Side-chain swaps in a minibinder against a Streptomyces OmdA domain protein

The target was an OmdA domain containing protein from Streptomyces. Its binding site spanned strands, loops and helices, and combined exposed hydrophobic side chains with many arginines.

Target sequence: MPSSDEPESRPFETVSDLDSWLTSHPAPHPGLWVEIAKKSSGLPSVTAAEVNDAALCHGWITGLRKSLDATHYRQRITPRRPGSLWSMVNVRRVEELTAAGRMRPAGLAEVDAARADGRWSAAYESQRDATVPDDLAAALARDPRARAAFEGLGRTDQYLAMLPVLRARTPESRAAQVAVAVDRLAQR

Starting sequence of the 66-residue minibinder: SAFEEFKKAIEKAYQEQDLPAMLLAYAEYKEKNGKKNAKEALKVLKEYAKKLDQDNAEEMLEEFLQ

Modelled complex:
Amino acid sequence: MPSSDEPESRPFETVSDLDSWLTSHPAPHPGLWVEIAKKSSGLPSVTAAEVNDAALCHGWITGLRKSLDATHYRQRITPRRPGSLWSMVNVRRVEELTAAGRMRPAGLAEVDAARADGRWSAAYESQRDATVPDDLAAALARDPRARAAFEGLGRTDQYLAMLPVLRARTPESRAAQVAVAVDRLAQR
Amino acid sequence: SAFEEFKKAIEKAYQEQDLPAMLLAYAEYKEKNGKKNAKEALKVLKEYAKKLDQDNAEEMLEEFLQ
């Protein structure tokens, strides 16, 4: 048989099968490549959305995608590592899954850990979804030079300017990051 | 050197599994050293980002690089 160095990779026809697999493979675990059928194939398969939901329910995260062949691609899933950052997309989805009664104990434990150490409240937005946080907006309103510089930036550069504020984990560090952002912008 | 400092920042962010920190390190390097010097830094960013197990890492990298 091949060496155990090769990452496990397999398809699932239904989310129930994937859920059963996750139930029987708790952390610690090296992770899994989930083979997902492309829509054009017509083959029975879990969807990317179902994989993400199942991962969240069990305290796992989705990672890279890789092509596999003409009919499938692979989606990486792994148990969350200590300190693993949370996206706001997944925070919102976990809230929905919790309301639906779908979260499992391992998934809820990861949420509890993130709440306890500030990662939940500091969850990051993607560039697509990020808006200027209220405290930064207020600071920019008080500094016309910084505000004009910020408004002159393209979308990516605006996101990069606010990202240290968005990712700060404590009120003190967040206030410091707001001050830094405004100072750097005002120096333009 | 500035490129060595950049690589240290990327390695640190990777050890912390912190893609936003990687993006910030790259943006800082590019701003200070110009686009013509940033080609090798981009290769380093992509190399390390591909190894991350982090929420939305691939999507976030793609949005950033557009």
């Amino acid at each position: 048989m091949p060496s155990s160095d090769e990452p496990e990779s397999r398809p699932f026809e239904t989310v129930s099968d994937l859920d059963s697999w996750l139930t029987s493979h708790p952390a610690p675990h090296p992770g899994l490549w989930v083979e997902i059928a492309k829509k054009s194939s017509g083959l029975p398969s879990v969807t990317a959305a179902e994989v993400n939901d199942a991962a969240l329910c069990h305290g796992w995260i989705t990672g890279l995608r890789k092509s596999l062949d003409a009919t499938h691609y692979r989606q990486r899933i792994t148990p969350r590592r200590p300190g693993s950052l949370w996206s706001m997309v997944n925070v919102r989805r976990v809230e929905e899954l919790t309301a639906a009664g779908r979260m499992r104990p391992a998934g809820l434990a990861e949420v509890d850990a993130a709440r306890a150490d500030g990662r939940w409240s500091a969850a990051y937005e993607s560039q697509r979804d990020a808006t200027v946080p209220d405290d930064l907006a207020a600071a920019l309103a008080r500094d016309p030079r910084a505000r004009a510089a910020f408004e002159g930036l393209g979308r990516t550069d605006q996101y990069l300017a606010m990202l240290p504020v968005l990712r700060a984990r404590t009120p003190e560090s967040r206030a410091a990051q707001v001050a830094v952002a405004v100072d750097r912008l005002a120096q333009r | 050197s500035a490129f060595e400092e950049f690589k240290k920042a990327i390695e640190k962010a990777y050890q912390e599994q912190d893609l936003p920190a990687m993006l910030l390190a790259y943006a800082e390097y590019k701003e200070k050293n110009g686009k013509k010097n940033a080609k090798e830094a981009l290769k380093v960013l992509k190399e390390y980002a591909k190894k991350l197990d982090q929420d939305n890492a691939e999507e976030m990298l793609e949005e950033f690089l557009q």

In the starting complex, binder helix 2 lay against target L160, L163 and P164. The loop before binder helix 4 met target R80, S87 and N90, and helix 4 itself ran past target L64, Y124, R128 and T156. Every structure and effect reported here rests on computational prediction, not measurement. Each design made one swap in the best design so far and was compared with it.

(1) The first design carried P20Q in binder helix 2, where the proline had rested against target L163. The swap was predicted to strengthen binding and was carried forward. The glutamine kept the contact with L163, reached target Y124 and R167, and formed hydrogen bonds with target Y159 and R167. A longer side chain ending in an amide probably suited this mixed surface, offering polar contacts that proline cannot make. Contacts elsewhere also shifted, and binder E59 lost its salt bridge with target R128.

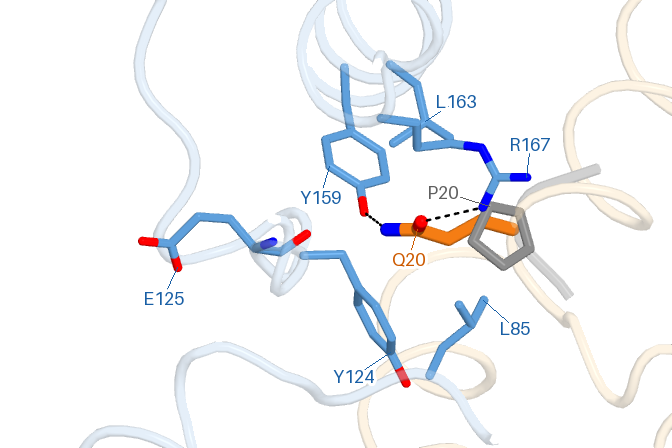
Binder swap P20Q, with the old side chain in gray, the new one in orange, and target residues including Y124, Y159, L163 and R167 in blue. Each close-up shows one of several predicted models, with close polar atoms joined by dashes; the text goes by what most predictions agree on, which may be fewer bonds.

(2) E31Q removed the charge from a helix 2 glutamate that had paired with target R188. Predicted binding was essentially unchanged, and E31 was retained. The glutamine only grazed target R184, which suggested that the salt bridge contributed little at this stage.

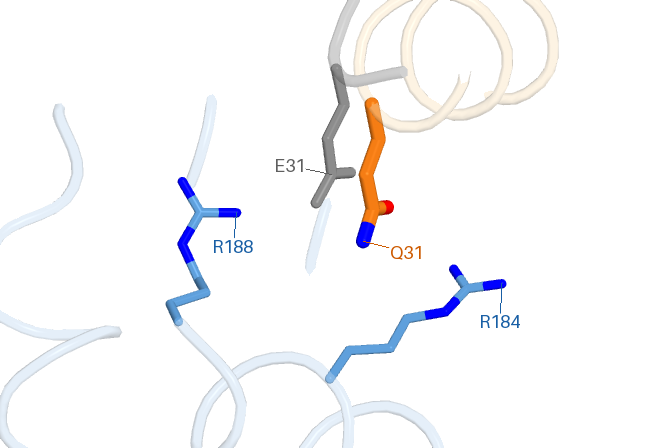
Binder swap E31Q beside target R184 and R188.

(3) A27E placed a larger, acidic residue in helix 2, where alanine had touched target L160. The swap was predicted to be harmless but offered no advantage, and it was not kept. The binder adopted a different pose, in which the glutamate found no stable partner. The result therefore did not show that the original pose could accommodate it.

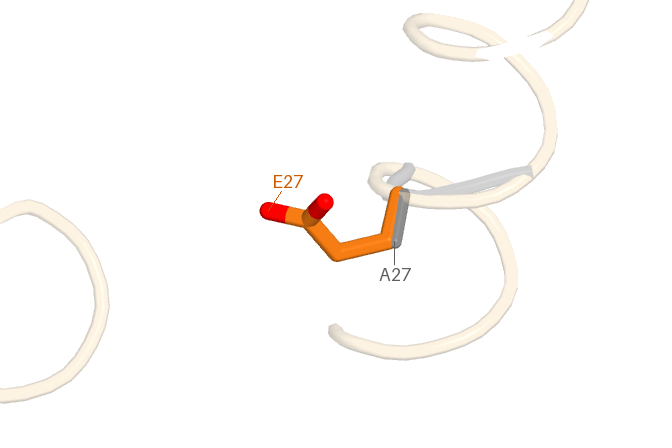
Binder swap A27E, with the old binder laid onto the new pose.

(4) In helix 4, M60E replaced a methionine that had lain against target Y124. A predicted gain made this the best design so far. The glutamate still leaned on Y124, and it added contact with target S126 and a hydrogen bond to the backbone of target Q127, while binder E63 lost its hydrogen bonds to the backbone in that region. The carbon stem of glutamate may have preserved the packing while its carboxylate supplied an anchor that methionine lacked.

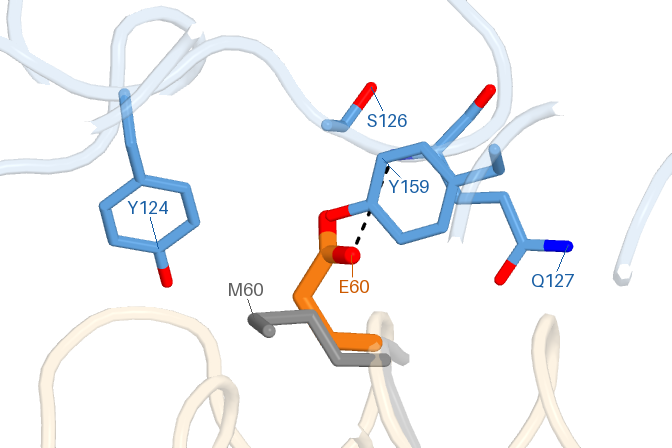
Binder swap M60E with target Y124, S126, Q127 and Y159.

(5) F64M changed a residue near the end of helix 4 whose ring had sat against target T156 and L160. This swap was expected to reduce affinity sharply, and it was discarded. The binder could no longer be placed reliably on the target, so no new contacts could be assigned. A flexible methionine, although hydrophobic, may have been a poor substitute for the broad, rigid ring.

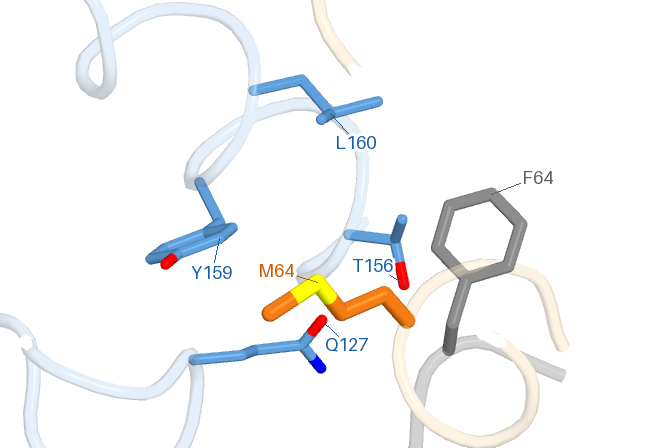
Binder swap F64M with target Q127, T156, Y159 and L160.

(6) E58Q neutralized a helix 4 glutamate that had contacted target L64 and R65 and hydrogen-bonded to the R65 backbone. The swap was predicted to be helpful and was adopted. The glutamine lay along target G63 and L64 without that hydrogen bond. Elsewhere, binder E31 gained a salt bridge with target R188, and binder D55 settled against target S87. A neutral amide may have been easier than a charge to hold against this strand, though the distant adjustments could also have contributed.

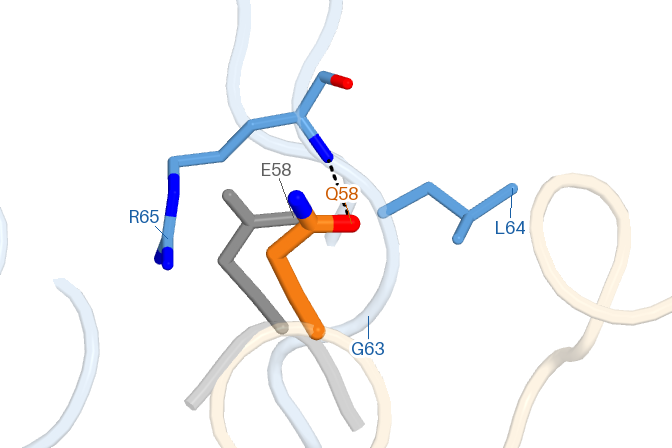
Binder swap E58Q next to target G63, L64 and R65.

(7) K30R exchanged one basic residue for another in helix 2, where the lysine had made only marginal contact with target D157. There was no appreciable predicted gain or loss, so K30 stayed. The arginine did form a salt bridge with D157. Such pairs often yield little when water competes for the charges, which may have been the case here.

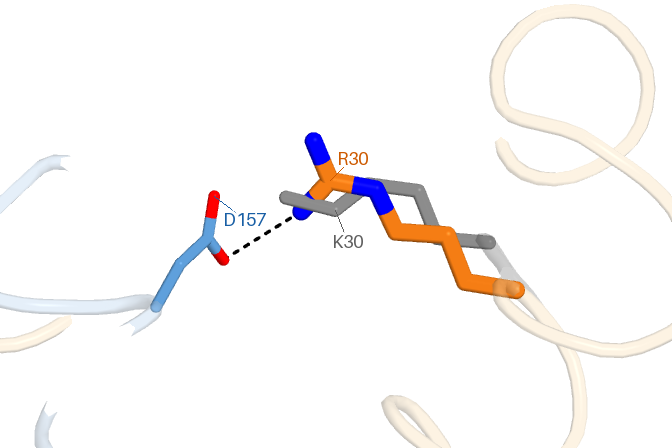
Binder swap K30R beside target D157.

(8) E63K reversed the charge of a helix 4 residue that had touched target Q127 and formed a salt bridge with target R128. The design was predicted to bind more weakly and was set aside. The lysine maintained the Q127 contact but brought its positive charge close to R128. Turning an attraction into a repulsion was the likely cause, and a new hydrogen bond from binder Q54 to target Y124 apparently did not compensate.

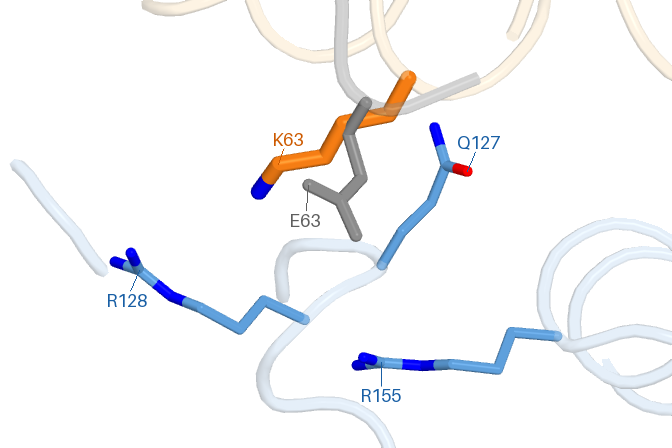
Binder swap E63K with target Q127, R128 and R155.

(9) In the loop before helix 4, N56L replaced an asparagine that had rested on target S87. The result was a large predicted loss, and N56 was retained. The leucine contacted target S87 and V89, while neighboring binder D55 no longer packed against target R80. These modest changes did not readily explain so large an effect. Asparagine can adopt backbone conformations that are unfavorable for leucine, so it may have helped to shape the loop.

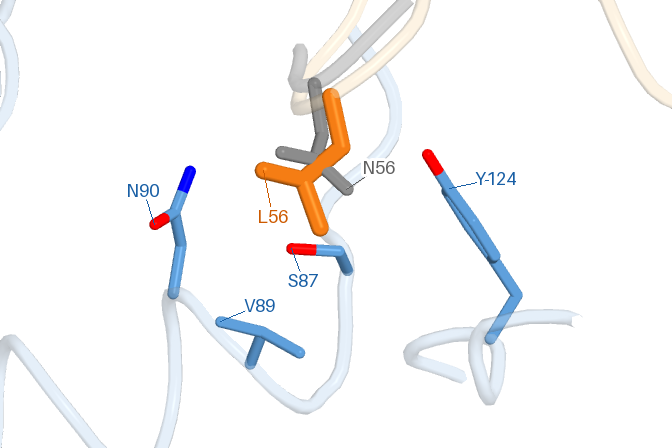
Binder swap N56L with target S87, V89, N90 and Y124.

(10) E60K altered the glutamate introduced in design 4, which had contacted target Y124 and S126 and bonded to the Q127 backbone. The swap was predicted to be very harmful and was rejected. No dependable bound arrangement emerged. Methionine had been tolerated here and glutamate preferred, so the missing hydrogen bond alone seemed an insufficient reason. A positive charge was probably also unwelcome on this arginine-rich face of the target.

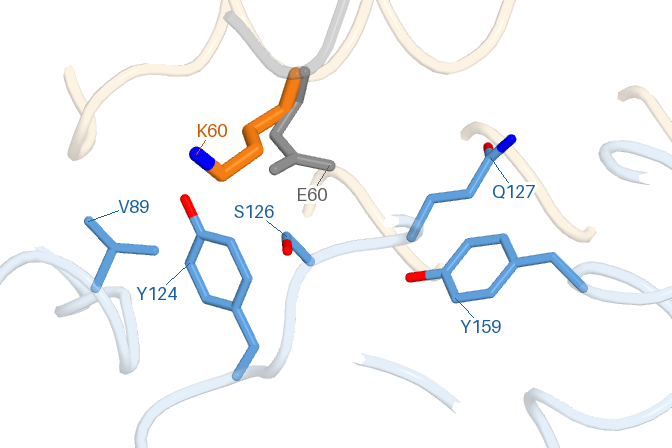
Binder swap E60K among target residues including Y124, S126 and Q127.

(11) A27G removed the helix 2 methyl group that had contacted target L160. This swap was expected to enhance affinity, and the design became the best so far. The glycine barely reached L160, but binder Q17 now lay against target R81, and binder E63 gained packing with target R128 and a salt bridge with target R155. Removing bulk may have let the binder settle differently and engage other parts of the site. That reading was compatible with design 3, in which a larger residue came with a changed pose and no predicted benefit.

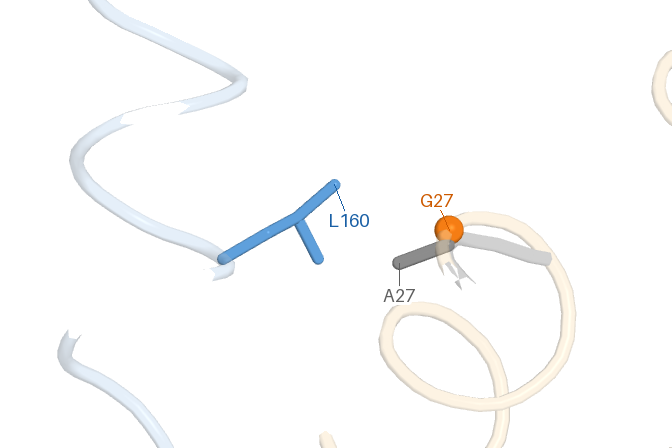
Binder swap A27G beside target L160.

(12) A21G trimmed another helix 2 alanine, one that had only brushed target R167. It was predicted to weaken binding, and A21 was kept. The glycine remained at the fringe of R167, while other contacts were rearranged. Binder L24 gained contact with R167, binder Q58 traded target G63 for a hydrogen bond to the R65 backbone, and binder E31 lost its salt bridge with target R184. These mixed changes gave no clear explanation. Glycine may have destabilized the helix without the compensation seen at position 27.

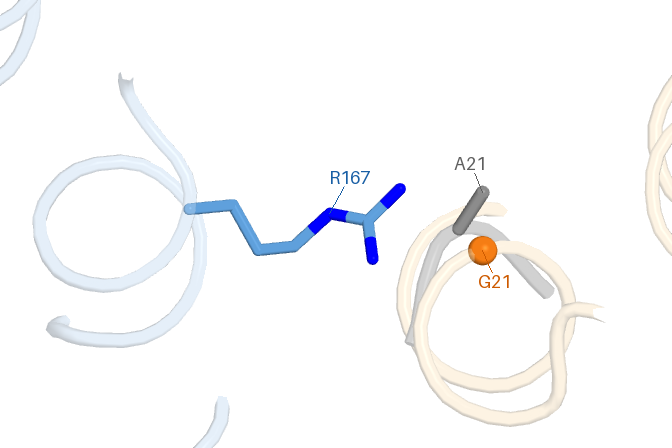
Binder swap A21G beside target R167.

(13) Q17L changed a binder loop residue that had both packed against and hydrogen-bonded to target R81. Expected affinity stayed about level, and the swap was not taken forward. The leucine preserved the packing without the hydrogen bond, implying that this bond was dispensable or that nonpolar contact made up for it.

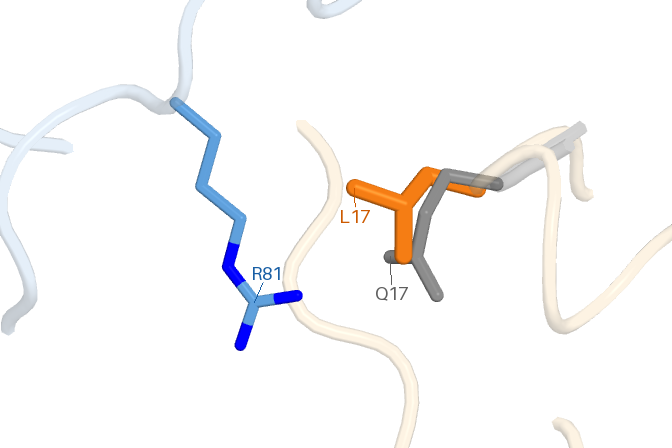
Binder swap Q17L next to target R81.

(14) L24T put a smaller, more polar residue in helix 2, where leucine had covered target L163 and P164. The swap was predicted to be neutral, and L24 remained. The threonine made only glancing contact with target L163, P164 and R167, and binder Q20 lost its hydrogen bonds to the target. New packing of binder D18 against target L85 and of binder Y26 against target L160 may have offset these losses.

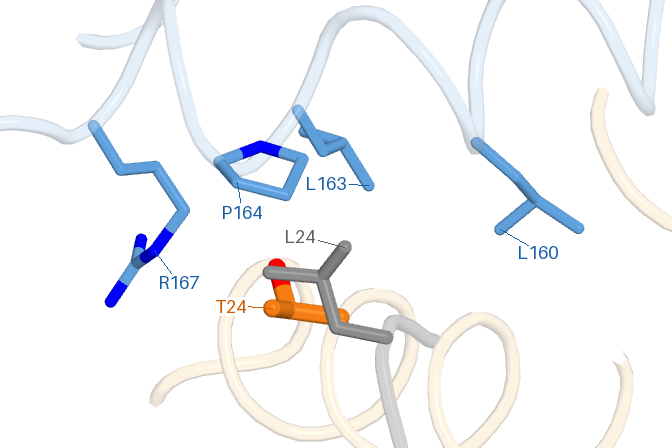
Binder swap L24T with target L160, L163, P164 and R167.

(15) F64M was made again, now in a binder that also carried Q58 and G27. The phenylalanine had rested on target T156 and L160, with its backbone hydrogen-bonded to T156. The swap was predicted to weaken binding greatly and was dropped. This time a pose was obtained, but the methionine merely skimmed target Q127, T156 and L160. The similar result in both backgrounds supported the inference that this patch called for the bulk and shape of the ring.

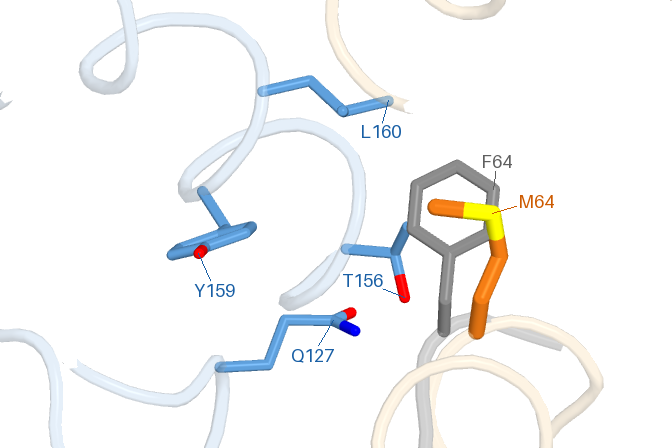
Binder swap F64M in design 15, with target Q127, T156, Y159 and L160.

The best design overall was design 11, which combined P20Q, A27G, E58Q and M60E. It was predicted to bind far better than the starting design, and its interface was modelled with confidence.

Final sequence: SAFEEFKKAIEKAYQEQDLQAMLLAYGEYKEKNGKKNAKEALKVLKEYAKKLDQDNAQEELEEFLQ

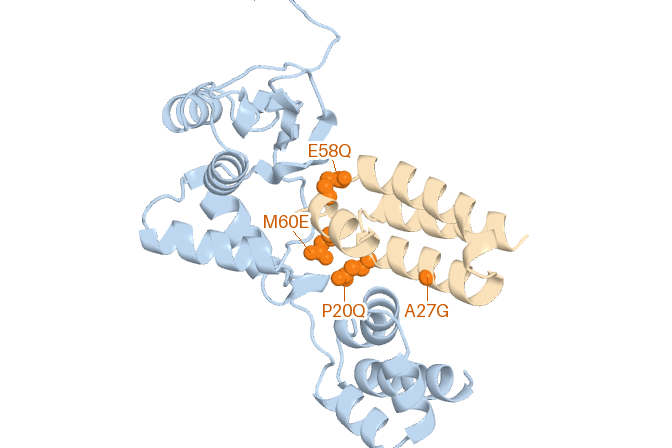
The final complex, with the target in pale blue, the binder in pale orange and the side chains that differ from the start as orange spheres.

Taken together, the predictions favored a binder with phenylalanine at position 64 against target T156 and L160, glutamate at 60 beside the target Q127 backbone, and glutamine at 20 reaching target Y159 and R167. They also favored a neutral amide at 58 along target G63 and L64, an acidic residue at 63 near target R128 and R155, and glycine at 27 opposite target L160. In the binder loop, asparagine was preferred at 56, next to D55, which engaged target R80, S87 and N90 but was never varied. Binder positions 17, 24, 30 and 31 tolerated the swaps tried, and simply adding a salt bridge did not ensure a predicted gain. The predictions argued against a positive charge at 60 or 63, methionine at 64, leucine at 56 and glycine at 21.